An asparagine sits on a strand of our target, the bacterial FdxN element excision controlling factor protein, at a site made of strands, loops and helices. Facing it is a helical minibinder of 87 residues.

Here is the target: MADIVIYRETIRKYLQDYANLVASSALETEQAIETEVVFDTEHDHYQLVNVGWQDEHRIYGCVVHIDIKDDKLWIQHNGTELPVAEDLARLGIPKDHIVLGFQAPIRRQYSDFAVN

And here is the starting binder: SPVEDAVIEEMEEYAVRVMQASFDLVKAPGPVDPEKVREAIARAEAASAEIYGVSDRSNFADDTKAQINFAAFNVTNYINLLLKRLQ

Backbone model:
Amino acid sequence: MADIVIYRETIRKYLQDYANLVASSALETEQAIETEVVFDTEHDHYQLVNVGWQDEHRIYGCVVHIDIKDDKLWIQHNGTELPVAEDLARLGIPKDHIVLGFQAPIRRQYSDFAVN
Amino acid sequence: SPVEDAVIEEMEEYAVRVMQASFDLVKAPGPVDPEKVREAIARAEAASAEIYGVSDRSNFADDTKAQINFAAFNVTNYINLLLKRLQ
């Protein structure tokens, strides 16, 4: 069965590692932009958010959003290059416990991941 | 507005498409072909510039421009990861 504590730890580390990689890769001119982790472990909402300024361009948005719902990981949004569902599976999350939440429900049946 | 929302969605989808076309270059465990990496960087730079250009030429609300710029910045992060593969 699902070990929710392990699921939470896996998501937190996955997102924090990416945020750290992006921060360590940022050019000096990009230092006015933060990649923030927003973790709500009481209700199991996990986000990365970019916020800041690059020159005159306002930067604000949710980069990745993962929920735990009914003992499964729901990928609600992925605005990155990362293959998030596949990465979570490689980290040990059973594929039938990963849902592509960004897809309409009828579209989910065409993958190895859970429909719901 | 519905027009502004559609443009935001289009720019986000475009950015993701560009990045995920070559994500393996960022994640590959071993050496990568530098020419392939430079080609991916060039495509990503063009996409980022195009997305910022949509925002810059628009009269959209400030919050809409921010969401478009955000998509371009995700591509910038991807470019930085690709640049690390050349080092």

Every structure and every change in binding that follows is computed, and none is measured.

That asparagine is the target's Asn50. From the binder's third helix, Phe70 and Phe73 rest against it, and Asn74 hydrogen bonds to it. The binder's first helix runs along the target loop from Gly79 to Pro83, and its second reaches the target's Gln54 and His57.

Introduced together, K27R and Y78F improve the predicted affinity. On the binder's first helix, arginine keeps the salt bridge that lysine makes with the target's Asp87, though it also comes near the positive Arg90. On the third helix, position 78 sheds its hydroxyl and still leans on the target's Glu81. These contacts offer no clear reason for the gain, and we cannot credit either edit alone. Both are carried forward.

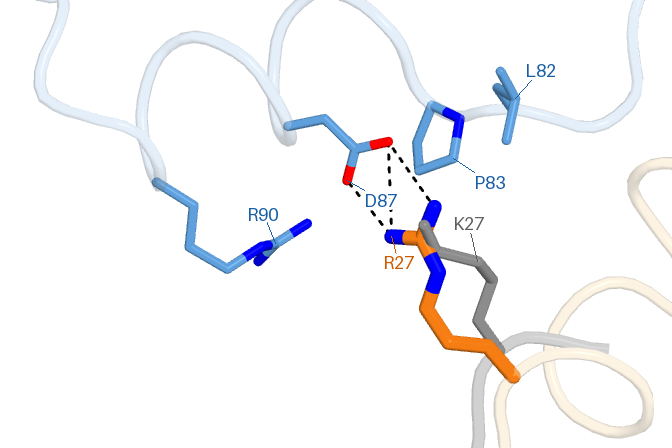
K27R is shown near the target's Asp87 and Arg90, with the old side chain gray, the new one orange and target residues blue. Dashes in these pictures mark polar contacts in a single prediction; a bond that most other predictions lack is treated as absent in the text.

Now we examine F23L with N77D. Predicted binding is greatly diminished. In the best design so far, the binder's Phe23 lies against the target's Glu81 and Pro83, and its Asn77 against the target's Val22. After the edits, the binder cannot be placed reliably, so we have no new contacts to read. A smaller side chain on the loop could be responsible, as could a charge beside a nonpolar valine.

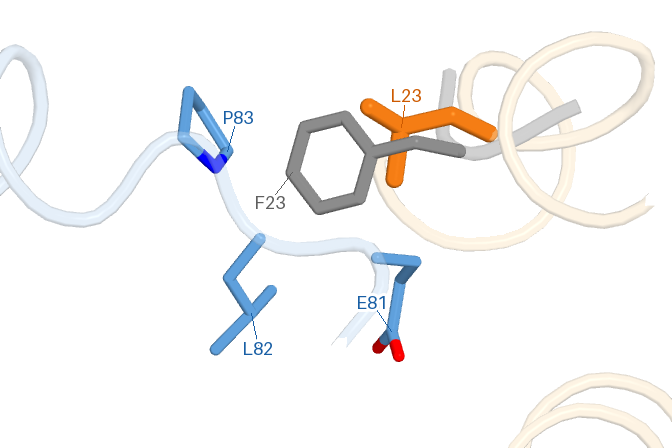
F23L is shown with the target's Glu81, Leu82 and Pro83.

Q20E with D56N makes for a much worse binder in the prediction. Beforehand, the binder's Gln20 touches the target's Glu81, and its Asp56 hydrogen bonds to the target's His57. Afterward, the arrangement of the complex is again uncertain. Repulsion between the new glutamate and Glu81 is plausible, but this design cannot separate the two edits.

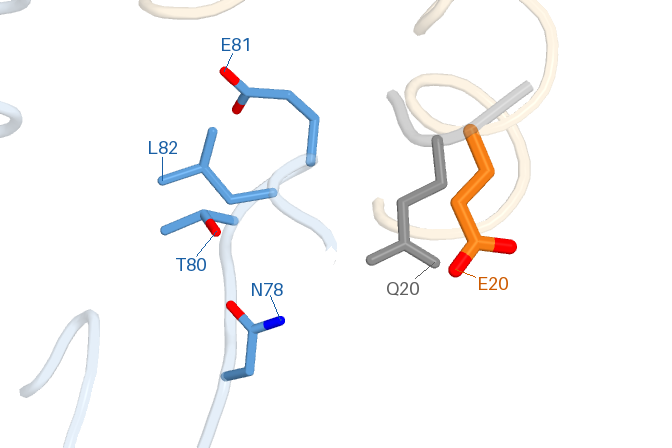
Q20E appears beside the target's Thr80, Glu81 and Leu82.

The computed affinity with N80E falls far behind that of the best design so far. Asn80, on the binder's third helix, rests on the target's Ser25 and hydrogen bonds to its Glu30. Glutamate only grazes that region, and the binder also loses the hydrogen bonds from Asn74 to the target's Asn50 and from Asn69 to the target's Arg58 backbone. An amide can donate a hydrogen bond to Glu30, whereas a carboxylate would repel it, which may unsettle the helix along its length.

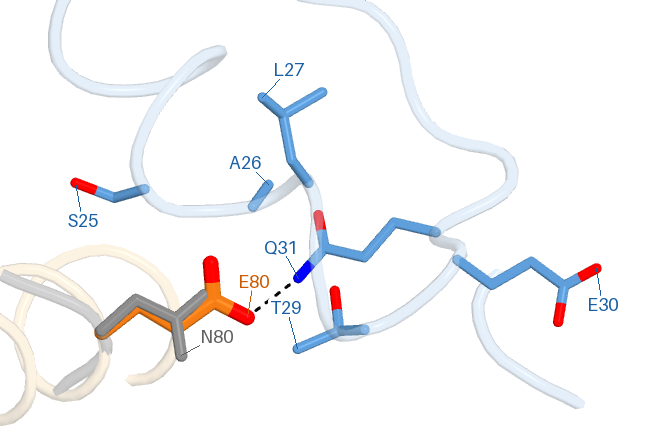
N80E is shown among the target's Ser25, Ala26, Thr29, Glu30 and Gln31.

Put into the binder, Y52T improves the modelled affinity. The tyrosine on the second helix lies against the target's His57, while threonine finds no lasting partner. Other contacts with the target's His57 and Arg58 go too, but the binder's Phe70 now reaches the target's Ile59, and its Lys84 hydrogen bonds to the target's Ser24. Perhaps removing a bulky ring lets the third helix settle differently. We keep this edit.

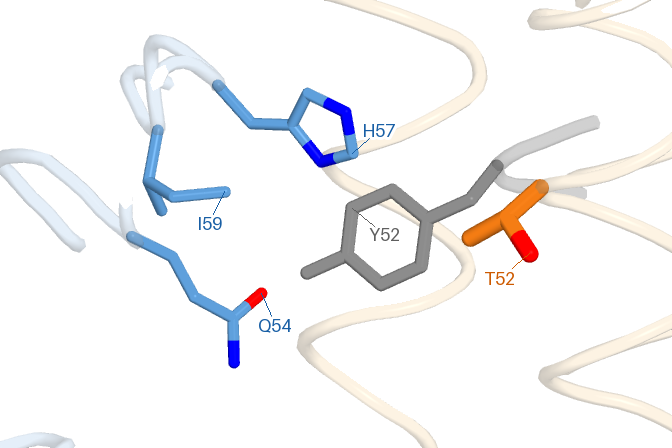
Y52T is shown with the target's Gln54, His57 and Ile59.

Next we look at F70N. Predicted binding is greatly enhanced. The binder's phenylalanine spreads over the target's Asn50 and the stretch from Ile59 to Val63. Asparagine covers less, staying against Tyr60 and Gly61, but it hydrogen bonds to Asn50 and to the backbone of Cys62. Elsewhere, contacts with the target's His57 and Arg58 return, and the bond to its Ser24 goes. The likely lesson is that this patch offers polar groups that a phenyl ring can cover but cannot satisfy. F70N joins the best design so far.

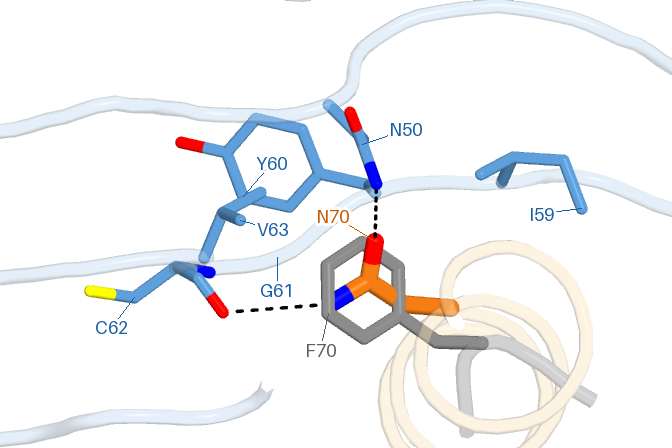
F70N faces the target's Asn50 and residues Ile59 through Val63.

Against the target, N70S makes for an essentially unchanged binder, as modelled. Serine gives up the bond to the target's Cys62, but stays against Tyr60 and hydrogen bonds to Asn50 through both side chain and backbone. The binder's Gln67 also gains a backbone bond with the target's Tyr60. Another small polar residue apparently serves as well. A tie changes nothing, so asparagine stays.

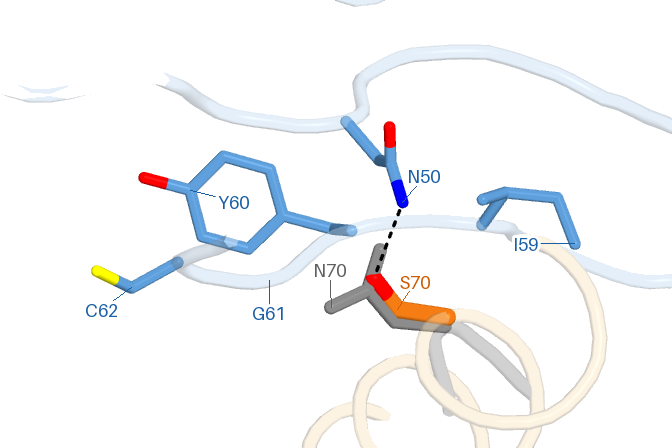
N70S is shown with the target's Asn50, Tyr60 and Cys62.

The affinity predicted for N70R trails that of the best design so far. Arginine hydrogen bonds to the backbone of the target's Tyr60 and extends to Val63, but lacks asparagine's bonds to Asn50 and Cys62. A new bond from the binder's Glu12 to the target's His77 does not make up the difference. Polarity alone seems insufficient here, and a short side chain is probably better placed to engage Asn50.

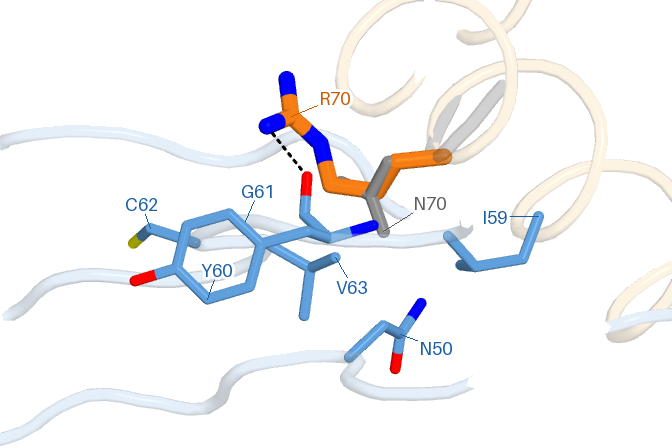
N70R is shown with the target's Asn50, Tyr60, Gly61 and Val63.

Introduced into the third helix, D63M leaves the expected affinity about where it is. The aspartate has no stable contact with the target, and methionine reaches the target's Tyr60. A flexible nonpolar chain suits an aromatic ring, yet the added contact brings no clear benefit.

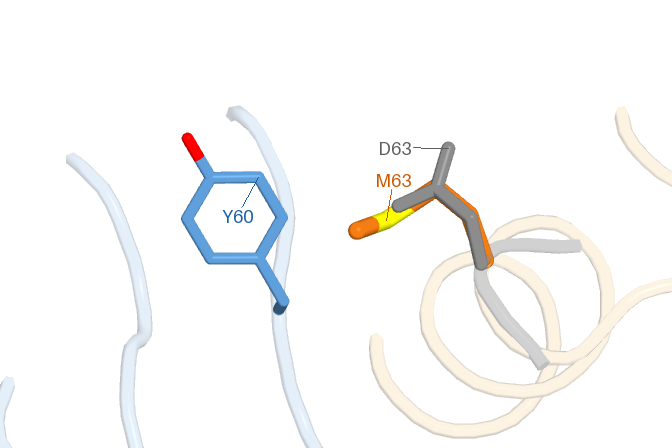
D63M appears next to the target's Tyr60.

Here we examine E12Q with N69Y. Computed binding is largely unaffected. The binder's position 12 only brushes the target's His77 with either side chain. At position 69, tyrosine keeps asparagine's contact with the target's His57 but loses its bond to the Arg58 backbone. The backbone bond between the binder's Ala66 and the target's Tyr60 also goes, and the design seems to absorb these losses.

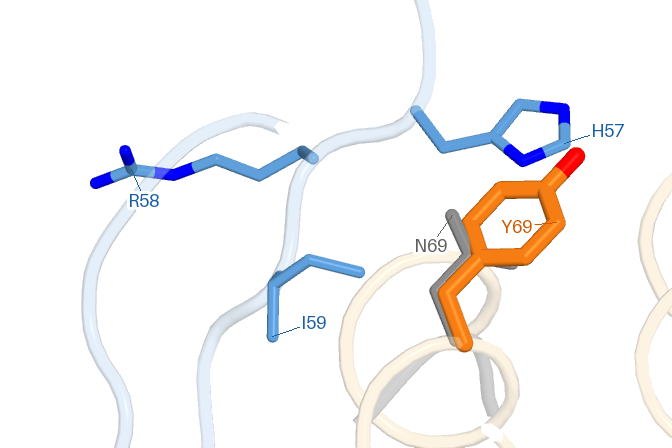
N69Y is shown with the target's His57, Arg58 and Ile59.

S1N makes for much the same binder in the prediction. This is the binder's first residue, in a loop, and neither serine nor asparagine holds on to the target, which fits the outcome.

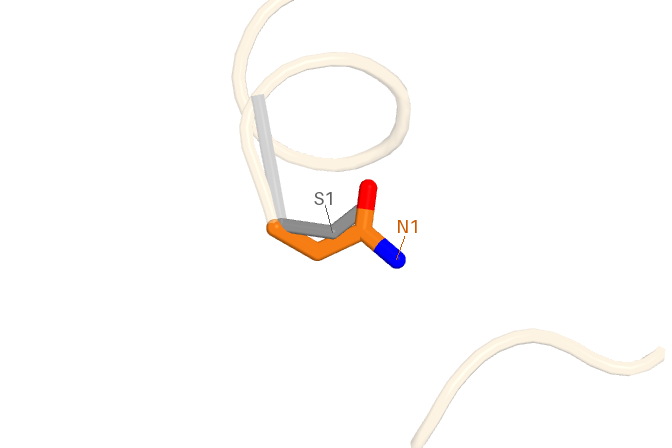
S1N is shown with no target residue near enough to draw.

The modelled affinity with D56Y roughly equals that of the best design so far. On the second helix, aspartate's hydrogen bond to the target's His57 gives way to a ring lying against it. The binder's Thr52 and Asn69 leave that histidine, and Asn69 meets the target's Ile59. One kind of contact may be standing in for another.

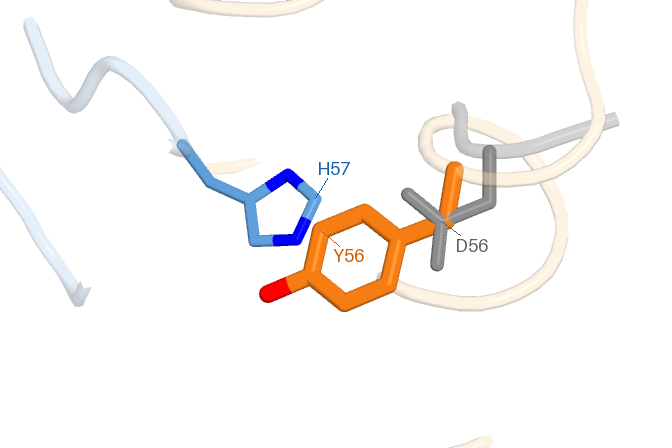
D56Y appears beside the target's His57.

Placed in the binder, D63G conserves the predicted affinity. Neither aspartate nor glycine engages the target in a lasting way. Glycine often destabilizes a helix, but no such cost shows in this comparison.

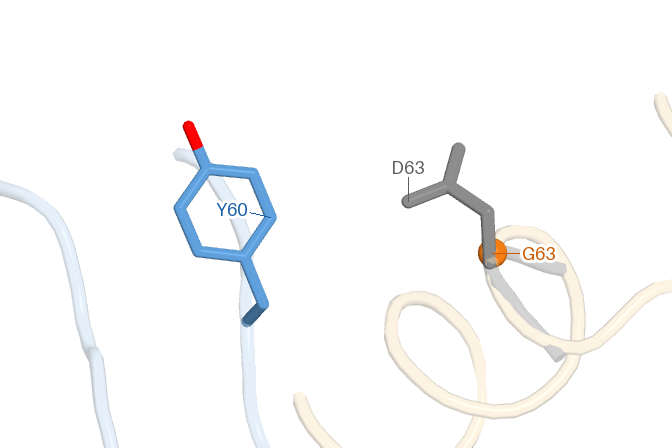
D63G is shown with the target's Tyr60.

Now consider N69D. Expected binding hardly moves. Like tyrosine at this binder position, aspartate stays against the target's His57, while the bonds to the backbones of Arg58 and Tyr60 disappear. With two very different replacements tolerated, those bonds look dispensable in this setting.

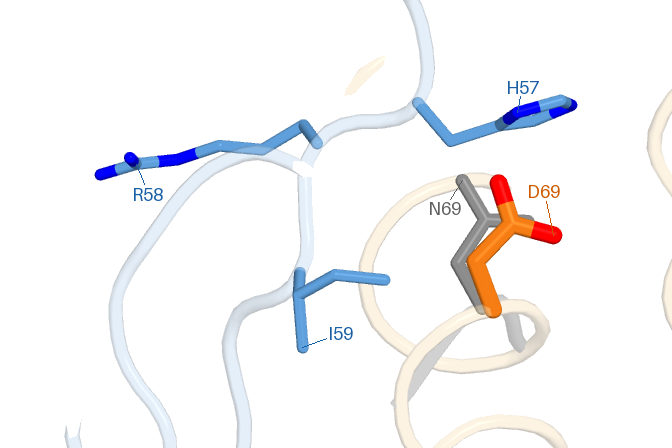
N69D is shown with the target's His57, Arg58 and Ile59.

F23G makes for a binder of about equal predicted strength. The binder's phenylalanine covers the target's Glu81, Leu82 and Pro83, whereas glycine scarcely reaches Glu81. The binder's Arg27, however, leaves the target's Asp87 and Arg90 to lie on Pro83 and hydrogen bond to the Glu81 backbone. This neighbor may be compensating for the missing ring.

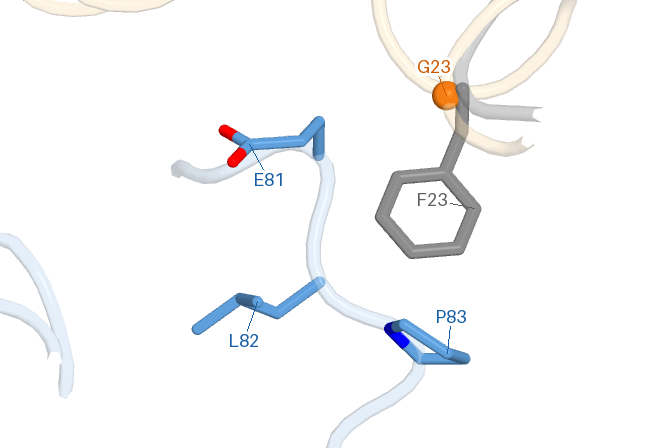
F23G faces the target's Glu81, Leu82 and Pro83.

The computed affinity with F23I about matches that of the best design so far. Isoleucine keeps the contacts with the target's Glu81 and Pro83 and drops Leu82, while the binder's Arg27 joins it on the proline. Since position 23 accepts both glycine and isoleucine, N77D becomes the likelier cause of the earlier large loss, although that pair is modelled in a different background.

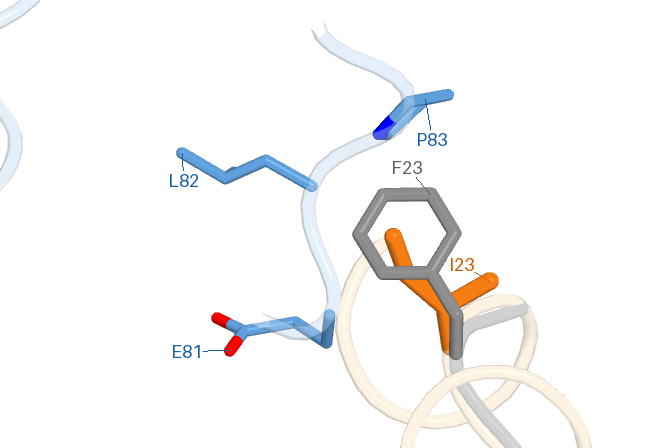
F23I is shown with the target's Glu81, Leu82 and Pro83.

Introduced together, E12S and D63V preserve the modelled affinity. Serine on the first helix skims the target's His77, as glutamate does, and also its Gly79. Valine on the third helix, like aspartate, has no settled partner. Both positions appear peripheral.

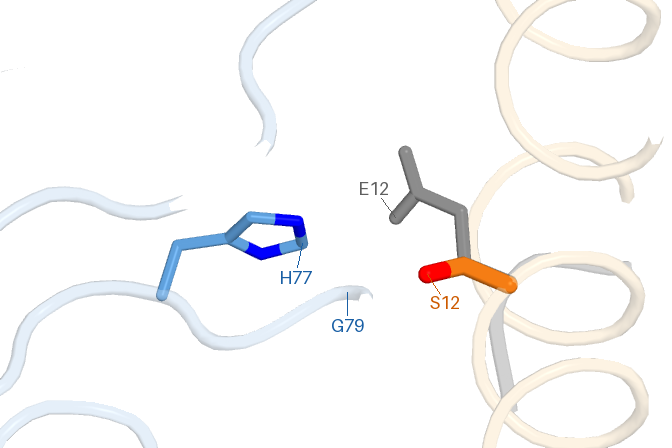
E12S appears near the target's His77 and Gly79.

Here we examine F73Q. Predicted binding is about the same. On the third helix, phenylalanine touches the target's Glu30, Ile33, Asn50 and Ile59, and glutamine retains only the isoleucines. Its methylene groups may supply enough nonpolar surface for them, so a ring seems optional. We stay with phenylalanine.

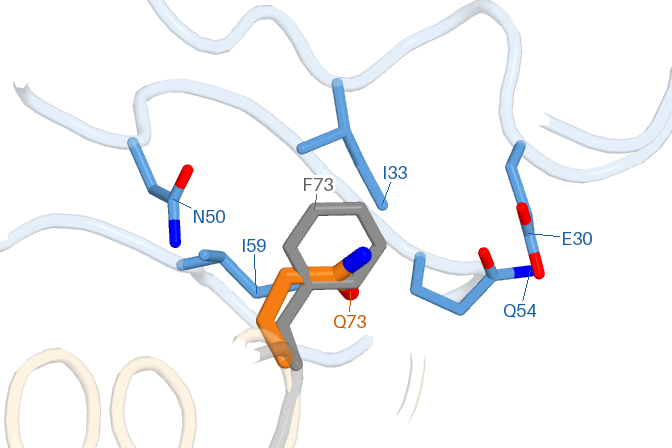
F73Q is shown among the target's Glu30, Ile33, Asn50 and Ile59.

The best design overall carries K27R, Y78F, Y52T and F70N, and it is predicted to bind far better than the start.

Here is its sequence: SPVEDAVIEEMEEYAVRVMQASFDLVRAPGPVDPEKVREAIARAEAASAEITGVSDRSNFADDTKAQINNAAFNVTNFINLLLKRLQ

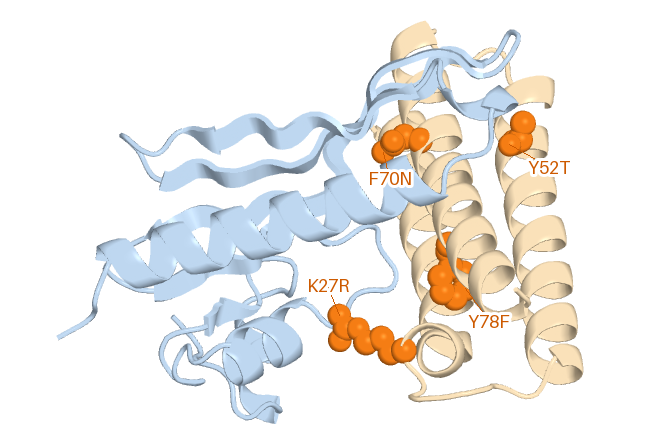
The whole complex is shown with the target pale blue, the binder pale orange and the side chains that differ from the start as orange spheres.

So what does this target want? The predictions favor a third helix that meets it with short polar side chains. Position 70 is the clearest case, where asparagine or serine hydrogen bonds to the target's Asn50, and phenylalanine and arginine fare worse. They also favor asparagine over glutamate at binder position 80, opposite the target's Glu30, and threonine over tyrosine at position 52.

Around these, the modelled interface uses the binder's Asn74 to bond with the target's Asn50 and Gly79, its Val16 and Met19 to cover the target loop, and its Leu81 to meet the target's Leu21, though no edit tests them. Binder positions 12, 23, 56, 63, 69 and 73 each tolerate quite different side chains.

The predictions argue against a new negative charge at binder position 80 and, less certainly because those edits come in pairs, at positions 20 and 77. At all three, they favor keeping the neutral amide.